A binder at this site on a YheE family protein from Bacillales had to accommodate charge and hydrophobic surface side by side. One target helix presented the carboxylate of E59 among M56, L60, L62 and Y63, and the chain ended just beyond it in aromatic Y66 and acidic D67. All structures and outcomes described here were computed, and no affinity was measured.

The target sequence was: MLQHFKFKPMFENDQLPGWDISFFYKNERIAGEYHPDGSIVWKSKTPQDEETIKTMIHELMLYHVYD

The starting nanobody, numbered sequentially along its chain, was: QVQLVESGGGLVQAGGSLRLSCAASGRISSNYAMGWFRQAQGKEREFVATIGGLLRLKYYTNSVKGRFTISRDDATNTVYLQMNSLKPEDTAIYYCAARDVYTPGRRSDEKYYQYWGQGTQVTVSS

Folding the sequences together gives this model.
Amino acid sequence: MLQHFKFKPMFENDQLPGWDISFFYKNERIAGEYHPDGSIVWKSKTPQDEETIKTMIHELMLYHVYD
Amino acid sequence: QVQLVESGGGLVQAGGSLRLSCAASGRISSNYAMGWFRQAQGKEREFVATIGGLLRLKYYTNSVKGRFTISRDDATNTVYLQMNSLKPEDTAIYYCAARDVYTPGRRSDEKYYQYWGQGTQVTVSS
């Protein structure tokens, strides 16, 4: 389960899309970029269970950001 | 390829309840968010509710909050819409829809939904 999921715009200019995201997984802090095309670029080490983690991130972004 | 089939529509008096079902022809994986839309005669199709695949996060349009409940049962590949306290303005054709969670875009915008059922009529009489 992702703990302490956080997101913020990558750029001060809110017309430039993209989000910095971070969370804890298995006691490690994971950080990355969520891009407008749905791609995720990891700033930290690629998490284990990457596909499941991406699915959770996508669902969280749909719930919190899109709409 | 996913095929969706709605059922459970019908005629009901105001204040009544109906439960819509949406059966999928394939396994609806956690990669899909499922939703319900409706279209009243002479109006554009509008968003009703959505449920996420893995975290099951739910979202409802304001006019149905507190009255409608979306749910999904992955064991039976079925999505439900429980509709309580029905009003004449709920009269519409109700469509089940699926979108993958990887395509970003507004939850309420039908253009992001890739698979659609044929619809089931719900008629609420006063």
């Amino acid at each position: 389960m992702l703990q302490h999921f956080k997101f913020k715009p990558m750029f001060e200019n809110d017309q430039l899309p993209g989000w910095d995201i971070s969370f804890f997984y298995k006691n490690e802090r994971i950080a990355g970029e969520y891009h407008p095309d749905g791609s995720i670029v990891w700033k930290s080490k690629t998490p284990q269970d990457e596909e499941t983690i991406k699915t959770m991130i996508h669902e969280l972004m749909l719930y919190h950001v899109y709409d | 390829q996913v095929q969706l089939v709605e059922s459970g529509g019908g005629l009901v008096q105001a204040g009544g309840s109906l439960r819509l079902s949406c059966a999928a022809s394939g396994r609806i994986s956690s990669n899909y968010a499922m939703g319900w839309f409706r279209q009243a005669q002479g109006k554009e199709r509008e968003f009703v509710a959505t449920i996420g695949g893995l975290l099951r996060l739910k979202y409802y349009t304001n006019s149905v909050k507190g009255r409608f409940t979306i749910s999904r049962d992955d064991a039976t590949n079925t999505v439900y819409l429980q509709m309580n306290s029905l009003k004449p303005e709920d009269t519409a054709i109700y469509y089940c829809a699926a979108r993958d969670v990887y395509t970003p875009g507004r939850r309420s915008d039908e253009k992001y939904y890739q698979y659609w059922g044929q619809g089931t009529q719900v008629t609420v009489s006063s």

Its CDR2 hydrogen-bonded to target E59 through the backbone of residues 53 to 57, while CDR3 reached from target T55 to D67. Each variant was compared with the template, the best design up to that point.

R107L, in CDR3, was a large predicted improvement on the starting design. The arginine had formed a salt bridge with target D67 and hydrogen bonds to the backbone of L62, Y63 and Y66. Leucine gave these up and packed against L62, Y63 and D67. Binder S108 lost its bond to D67, but binder T50 and I51 gained hydrogen bonds to Y63. A compact nonpolar side chain apparently let CDR2 settle around the tyrosine, and this variant became the template.

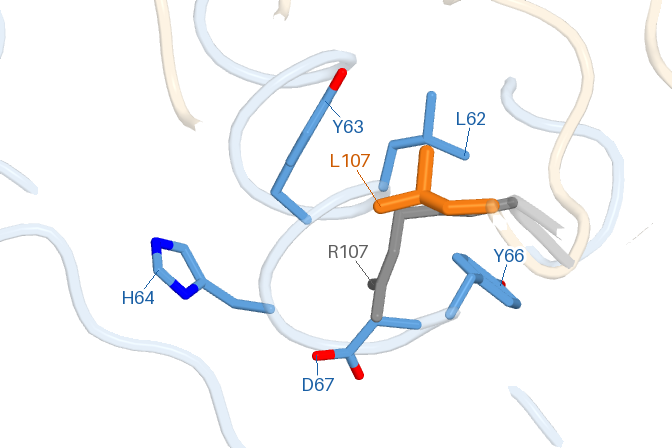
R107L beside target L62, Y63, Y66 and D67, with the old side chain gray, the new one orange and target residues blue. The close-ups each come from a single predicted structure, whose polar contacts are dashed; some don't hold up in repeat predictions, and the text doesn't count them.

Swapping in L54A, in CDR2, left an equally good predicted binder. Alanine lost the packing on target T55 but kept the M56 contact and the backbone bond to E59, suggesting that the main chain mattered more here than side-chain bulk.

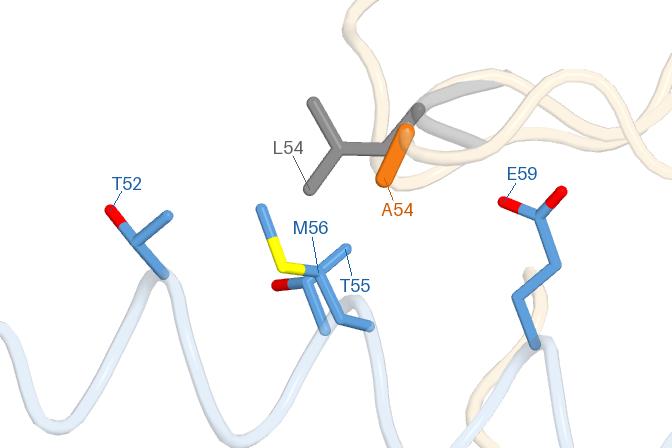
L54A beside target T55, M56 and E59.

With K58T and L107R, the binder was predicted to hold the target far less firmly, and no reliable pose emerged. Binder K58, in CDR2, had only grazed target Y63, whereas L107 had packed on L62, Y63 and D67. Since the pair undid the earlier gain, the returning arginine was the likelier cause.

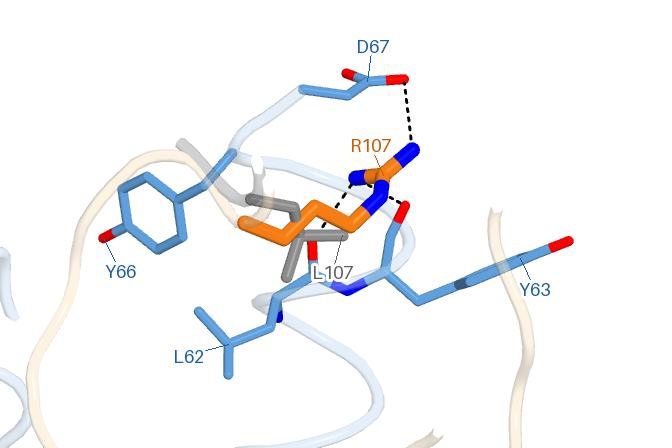
L107R beside target L62, Y63, Y66 and D67.

The computed outcome of G52H, in CDR2, was a large loss. The glycine backbone had hydrogen-bonded to target Y63, and with histidine the complex could not be modelled confidently. An imidazole ring was probably too large so near the helix.

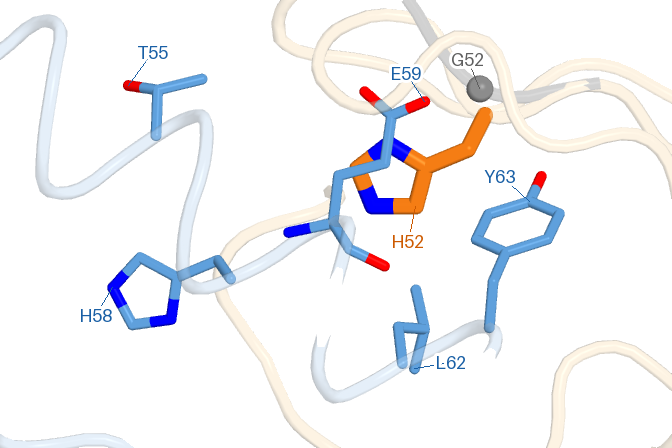
G52H laid onto the template's pose, near target E59, L62 and Y63.

T50F, also in CDR2, made no appreciable predicted difference. Threonine had packed on and hydrogen-bonded to target Y63, while phenylalanine merely brushed L62. Binder I51 and G52 also lost their bonds to Y63, and L107 exchanged its packing on L62 for a backbone bond with Y66, which may have partly compensated.

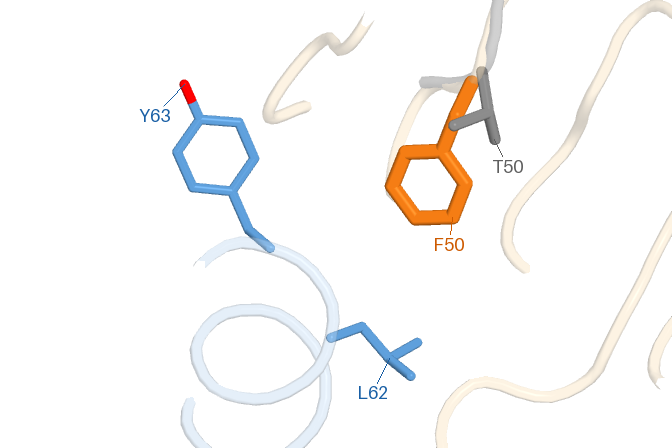
T50F beside target L62 and Y63.

Introducing L57F in CDR2 and Y102I in CDR3 gave a weaker predicted binder. Phenylalanine kept the packing on target L60 and Y63 and reached H64, but lost both the packing and the backbone bond to E59. Isoleucine stayed against target H58 but, lacking a hydroxyl, could not bond to T55. Either loss could have been responsible.

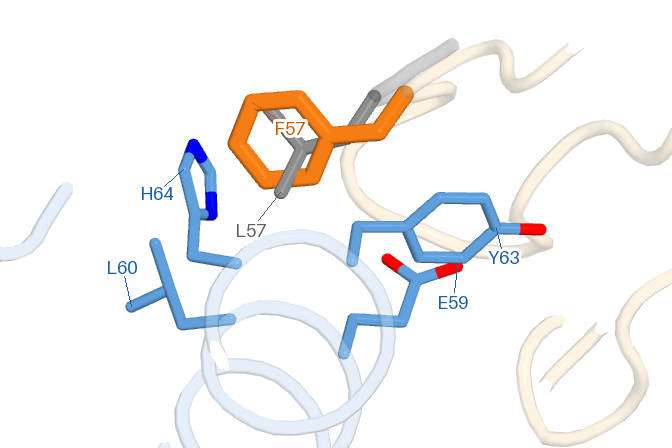
L57F beside target E59, L60, Y63 and H64.

With V101H, in CDR3, the modelled hold on the target was far weaker, and the pose became uncertain. Valine had rested against target H58 and L62, a spot that presumably suited a small hydrophobic group better than a larger polar ring.

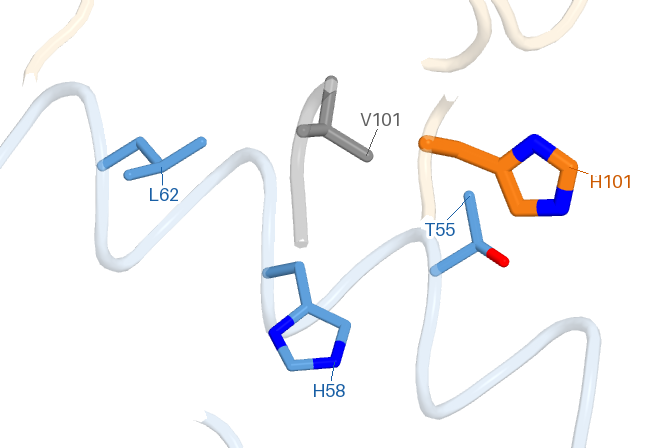
V101H beside target T55, H58 and L62.

The predicted outcome of G52P together with R106K was a loss. Proline, which has no amide hydrogen to donate, packed on target E59 but lacked glycine's backbone bond to Y63. Binder T50 and I51 lost their Y63 contacts too, although V101 gained one with E59. At CDR3 position 106, lysine skimmed target Y66 and D67 just as arginine had, so proline seemed the more probable culprit.

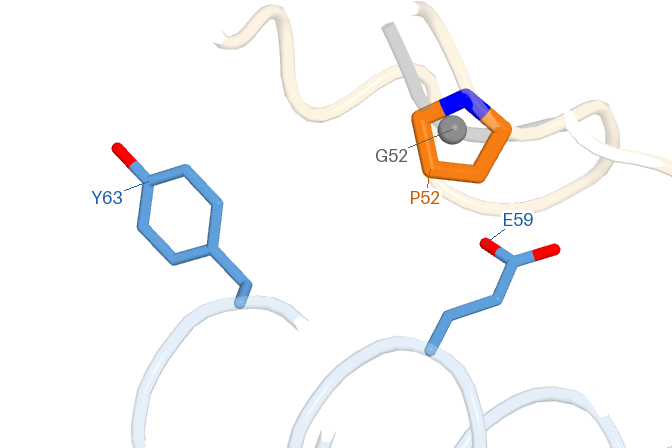
G52P beside target E59 and Y63.

R99S, in CDR3, was predicted to be level with the template. Serine gave up the arginine's packing on target L62, but binder Y112 moved in against that residue, perhaps standing in for it. Binder L57 and P104 also picked up target H64 and Y34, respectively, while L107 left D67.

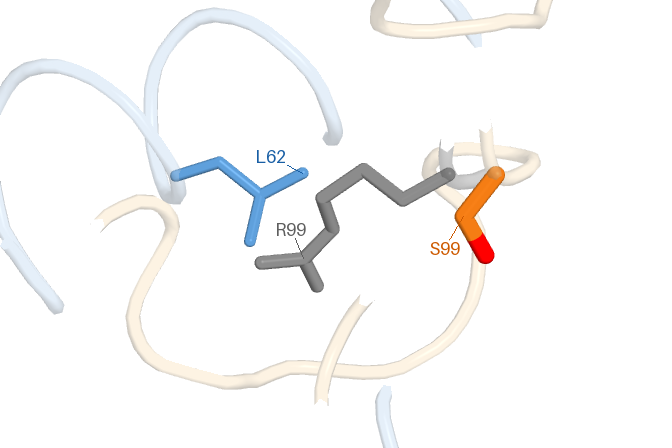
R99S beside target L62.

Swapping in S30K, in CDR1, left predicted binding about as strong. Both residues made only glancing contact with target T55, so the added charge seemed to have no partner.

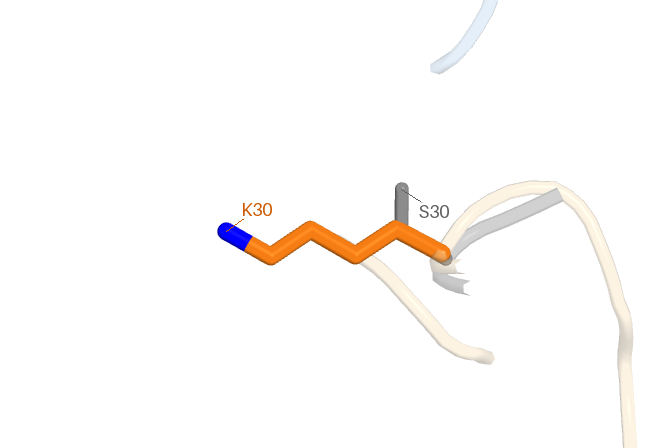
S30K, with no target residue close enough to be drawn.

With K58T and D109N, the binder was expected to hold the target just as firmly. Position 58 still only grazed target Y63, and neither residue at CDR3 position 109 made a steady contact. This tolerance of K58T supported blaming L107R for the earlier decline.

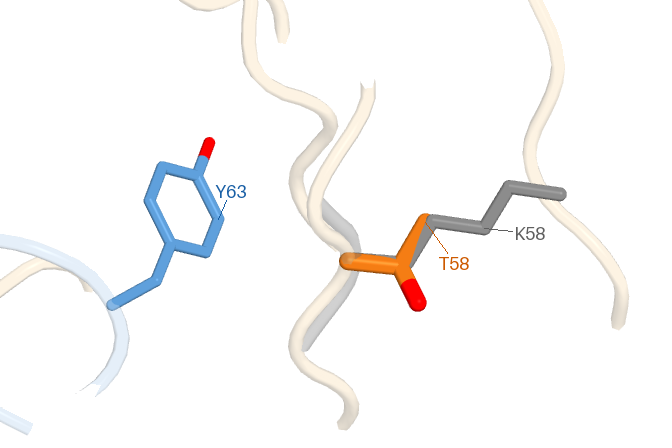
K58T beside target Y63.

The computed outcome of G52S with G105A was an improvement. Serine kept the backbone bond to target Y63, packed on E59 and Y63, and added a hydrogen bond to E59, a natural partner for a small hydroxyl. Alanine, in CDR3, remained marginal to target L62 and Y66. Binder V101 gained packing on E59, while I51 lost its backbone bond to Y63 and R56 and L57 lost theirs to E59. Neither mutation could be credited alone, and both entered the template.

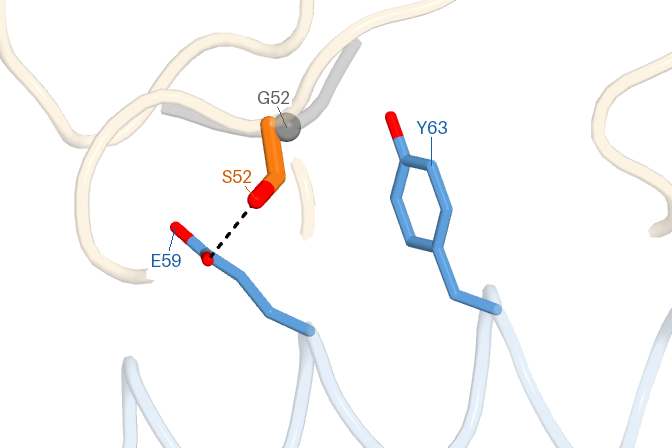
G52S beside target E59 and Y63.

T103I, in CDR3, brought no predicted change. Isoleucine, like threonine, scarcely reached target L62, and a hydrogen bond regained between binder N31 and target T55 gave no evident advantage.

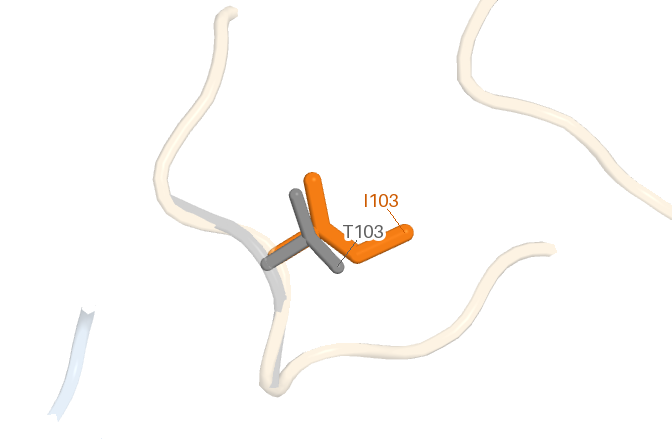
T103I, with no target residue close enough to be drawn.

Swapping in K58A likewise left an equally good predicted binder. The faint contact with target Y63 persisted, suggesting that neither the lysine's length nor its charge was needed.

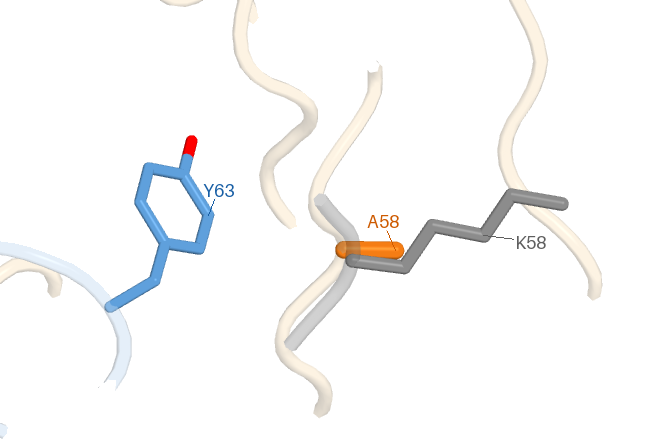
K58A beside target Y63.

With S52G and T103I, the modelled hold was about as firm as the template's. Glycine retained only the backbone bond to target Y63, binder V101 left target H58 and E59, and position 103 stayed peripheral. However, binder N31, I51 and R56 recovered hydrogen bonds to target T55, Y63 and E59, respectively. Serine's extra contacts thus looked dispensable. A105 may have contributed to the earlier gain, although its contacts did not show how.

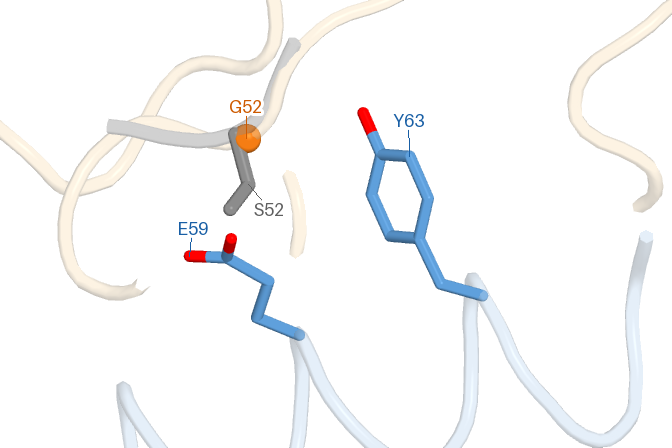
S52G beside target E59 and Y63.

The predicted outcome of T50R with L57E was a large loss, with no dependable pose. Both original residues had packed on target Y63, and L57 also on E59 and L60. Burying two charges there, with the new glutamate near E59, was plausibly costly, but their effects were not separated.

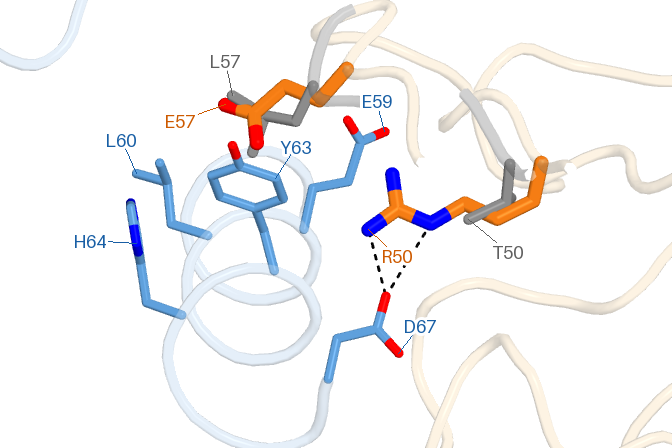
T50R and L57E beside target E59, L60, Y63 and D67.

L107F was a predicted regression from the template. Phenylalanine kept only target L62 of the leucine's three partners, and binder T50 and S52 lost their hydrogen bonds to Y63. As with arginine, a larger side chain seemed to disturb the fit around that tyrosine, so hydrophobicity alone was not enough.

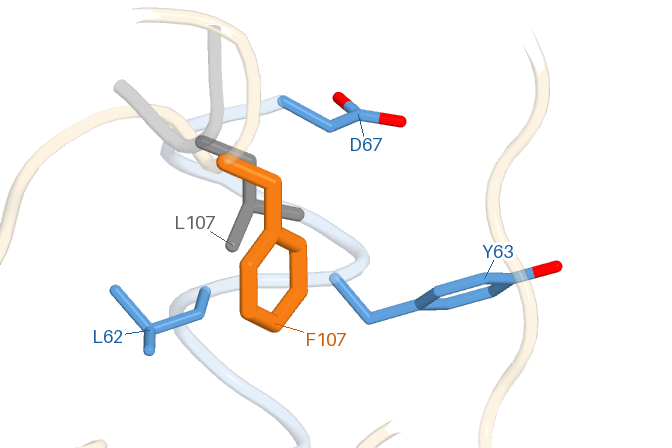
L107F beside target L62, Y63 and D67.

Swapping in R106W gave a stronger predicted binder. Where arginine had hardly met target Y66 and D67, tryptophan packed on both, and binder L107 gained a backbone bond with Y66. The broad indole probably covered the end of the target chain better than a flexible cation, and the mutation was kept.

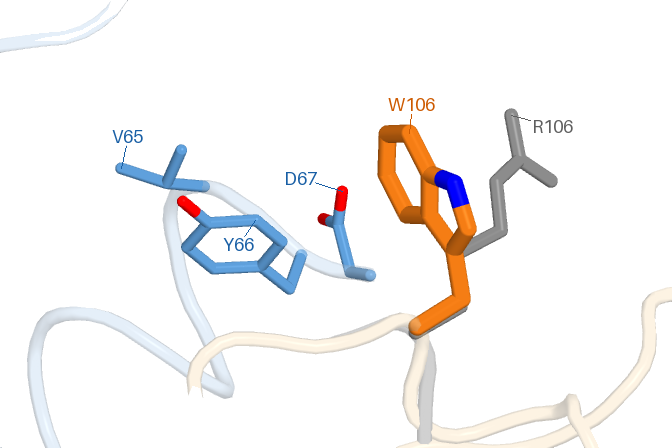
R106W beside target V65, Y66 and D67.

The best design therefore carried G52S, G105A, R106W and L107 in place of R107. It had a confidently modelled interface and was predicted to bind far better than the starting nanobody.

Its sequence was: QVQLVESGGGLVQAGGSLRLSCAASGRISSNYAMGWFRQAQGKEREFVATISGLLRLKYYTNSVKGRFTISRDDATNTVYLQMNSLKPEDTAIYYCAARDVYTPAWLSDEKYYQYWGQGTQVTVSS

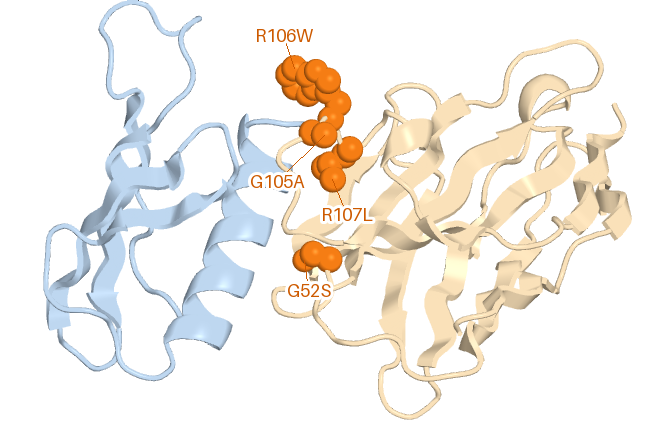
The final complex, with the target pale blue, the binder pale orange and side chains that differ from the start as orange spheres.

Overall, the predictions favored a CDR2 that offered backbone hydrogen bonds to target E59 from positions 53 to 55, with L55 and L57 covering the neighbouring hydrophobic surface and a small glycine or serine at 52 beside target Y63. In CDR3 they favored valine at 101 against target H58 and L62, leucine at 107 against L62 and Y63, and tryptophan at 106 over Y66 and D67. Binder Y102, bonded to target T55, and P104, packed on Y66, completed the interface, though neither was tested alone. Binder positions 30, 50, 54, 58, 99, 103 and 109 each tolerated some substitution. The predictions disfavored histidine at 52 or 101 and arginine or phenylalanine at 107, and, less certainly, proline at 52 and paired charges at 50 and 57. Even beside acidic D67, well-fitted nonpolar packing was preferred to a salt bridge.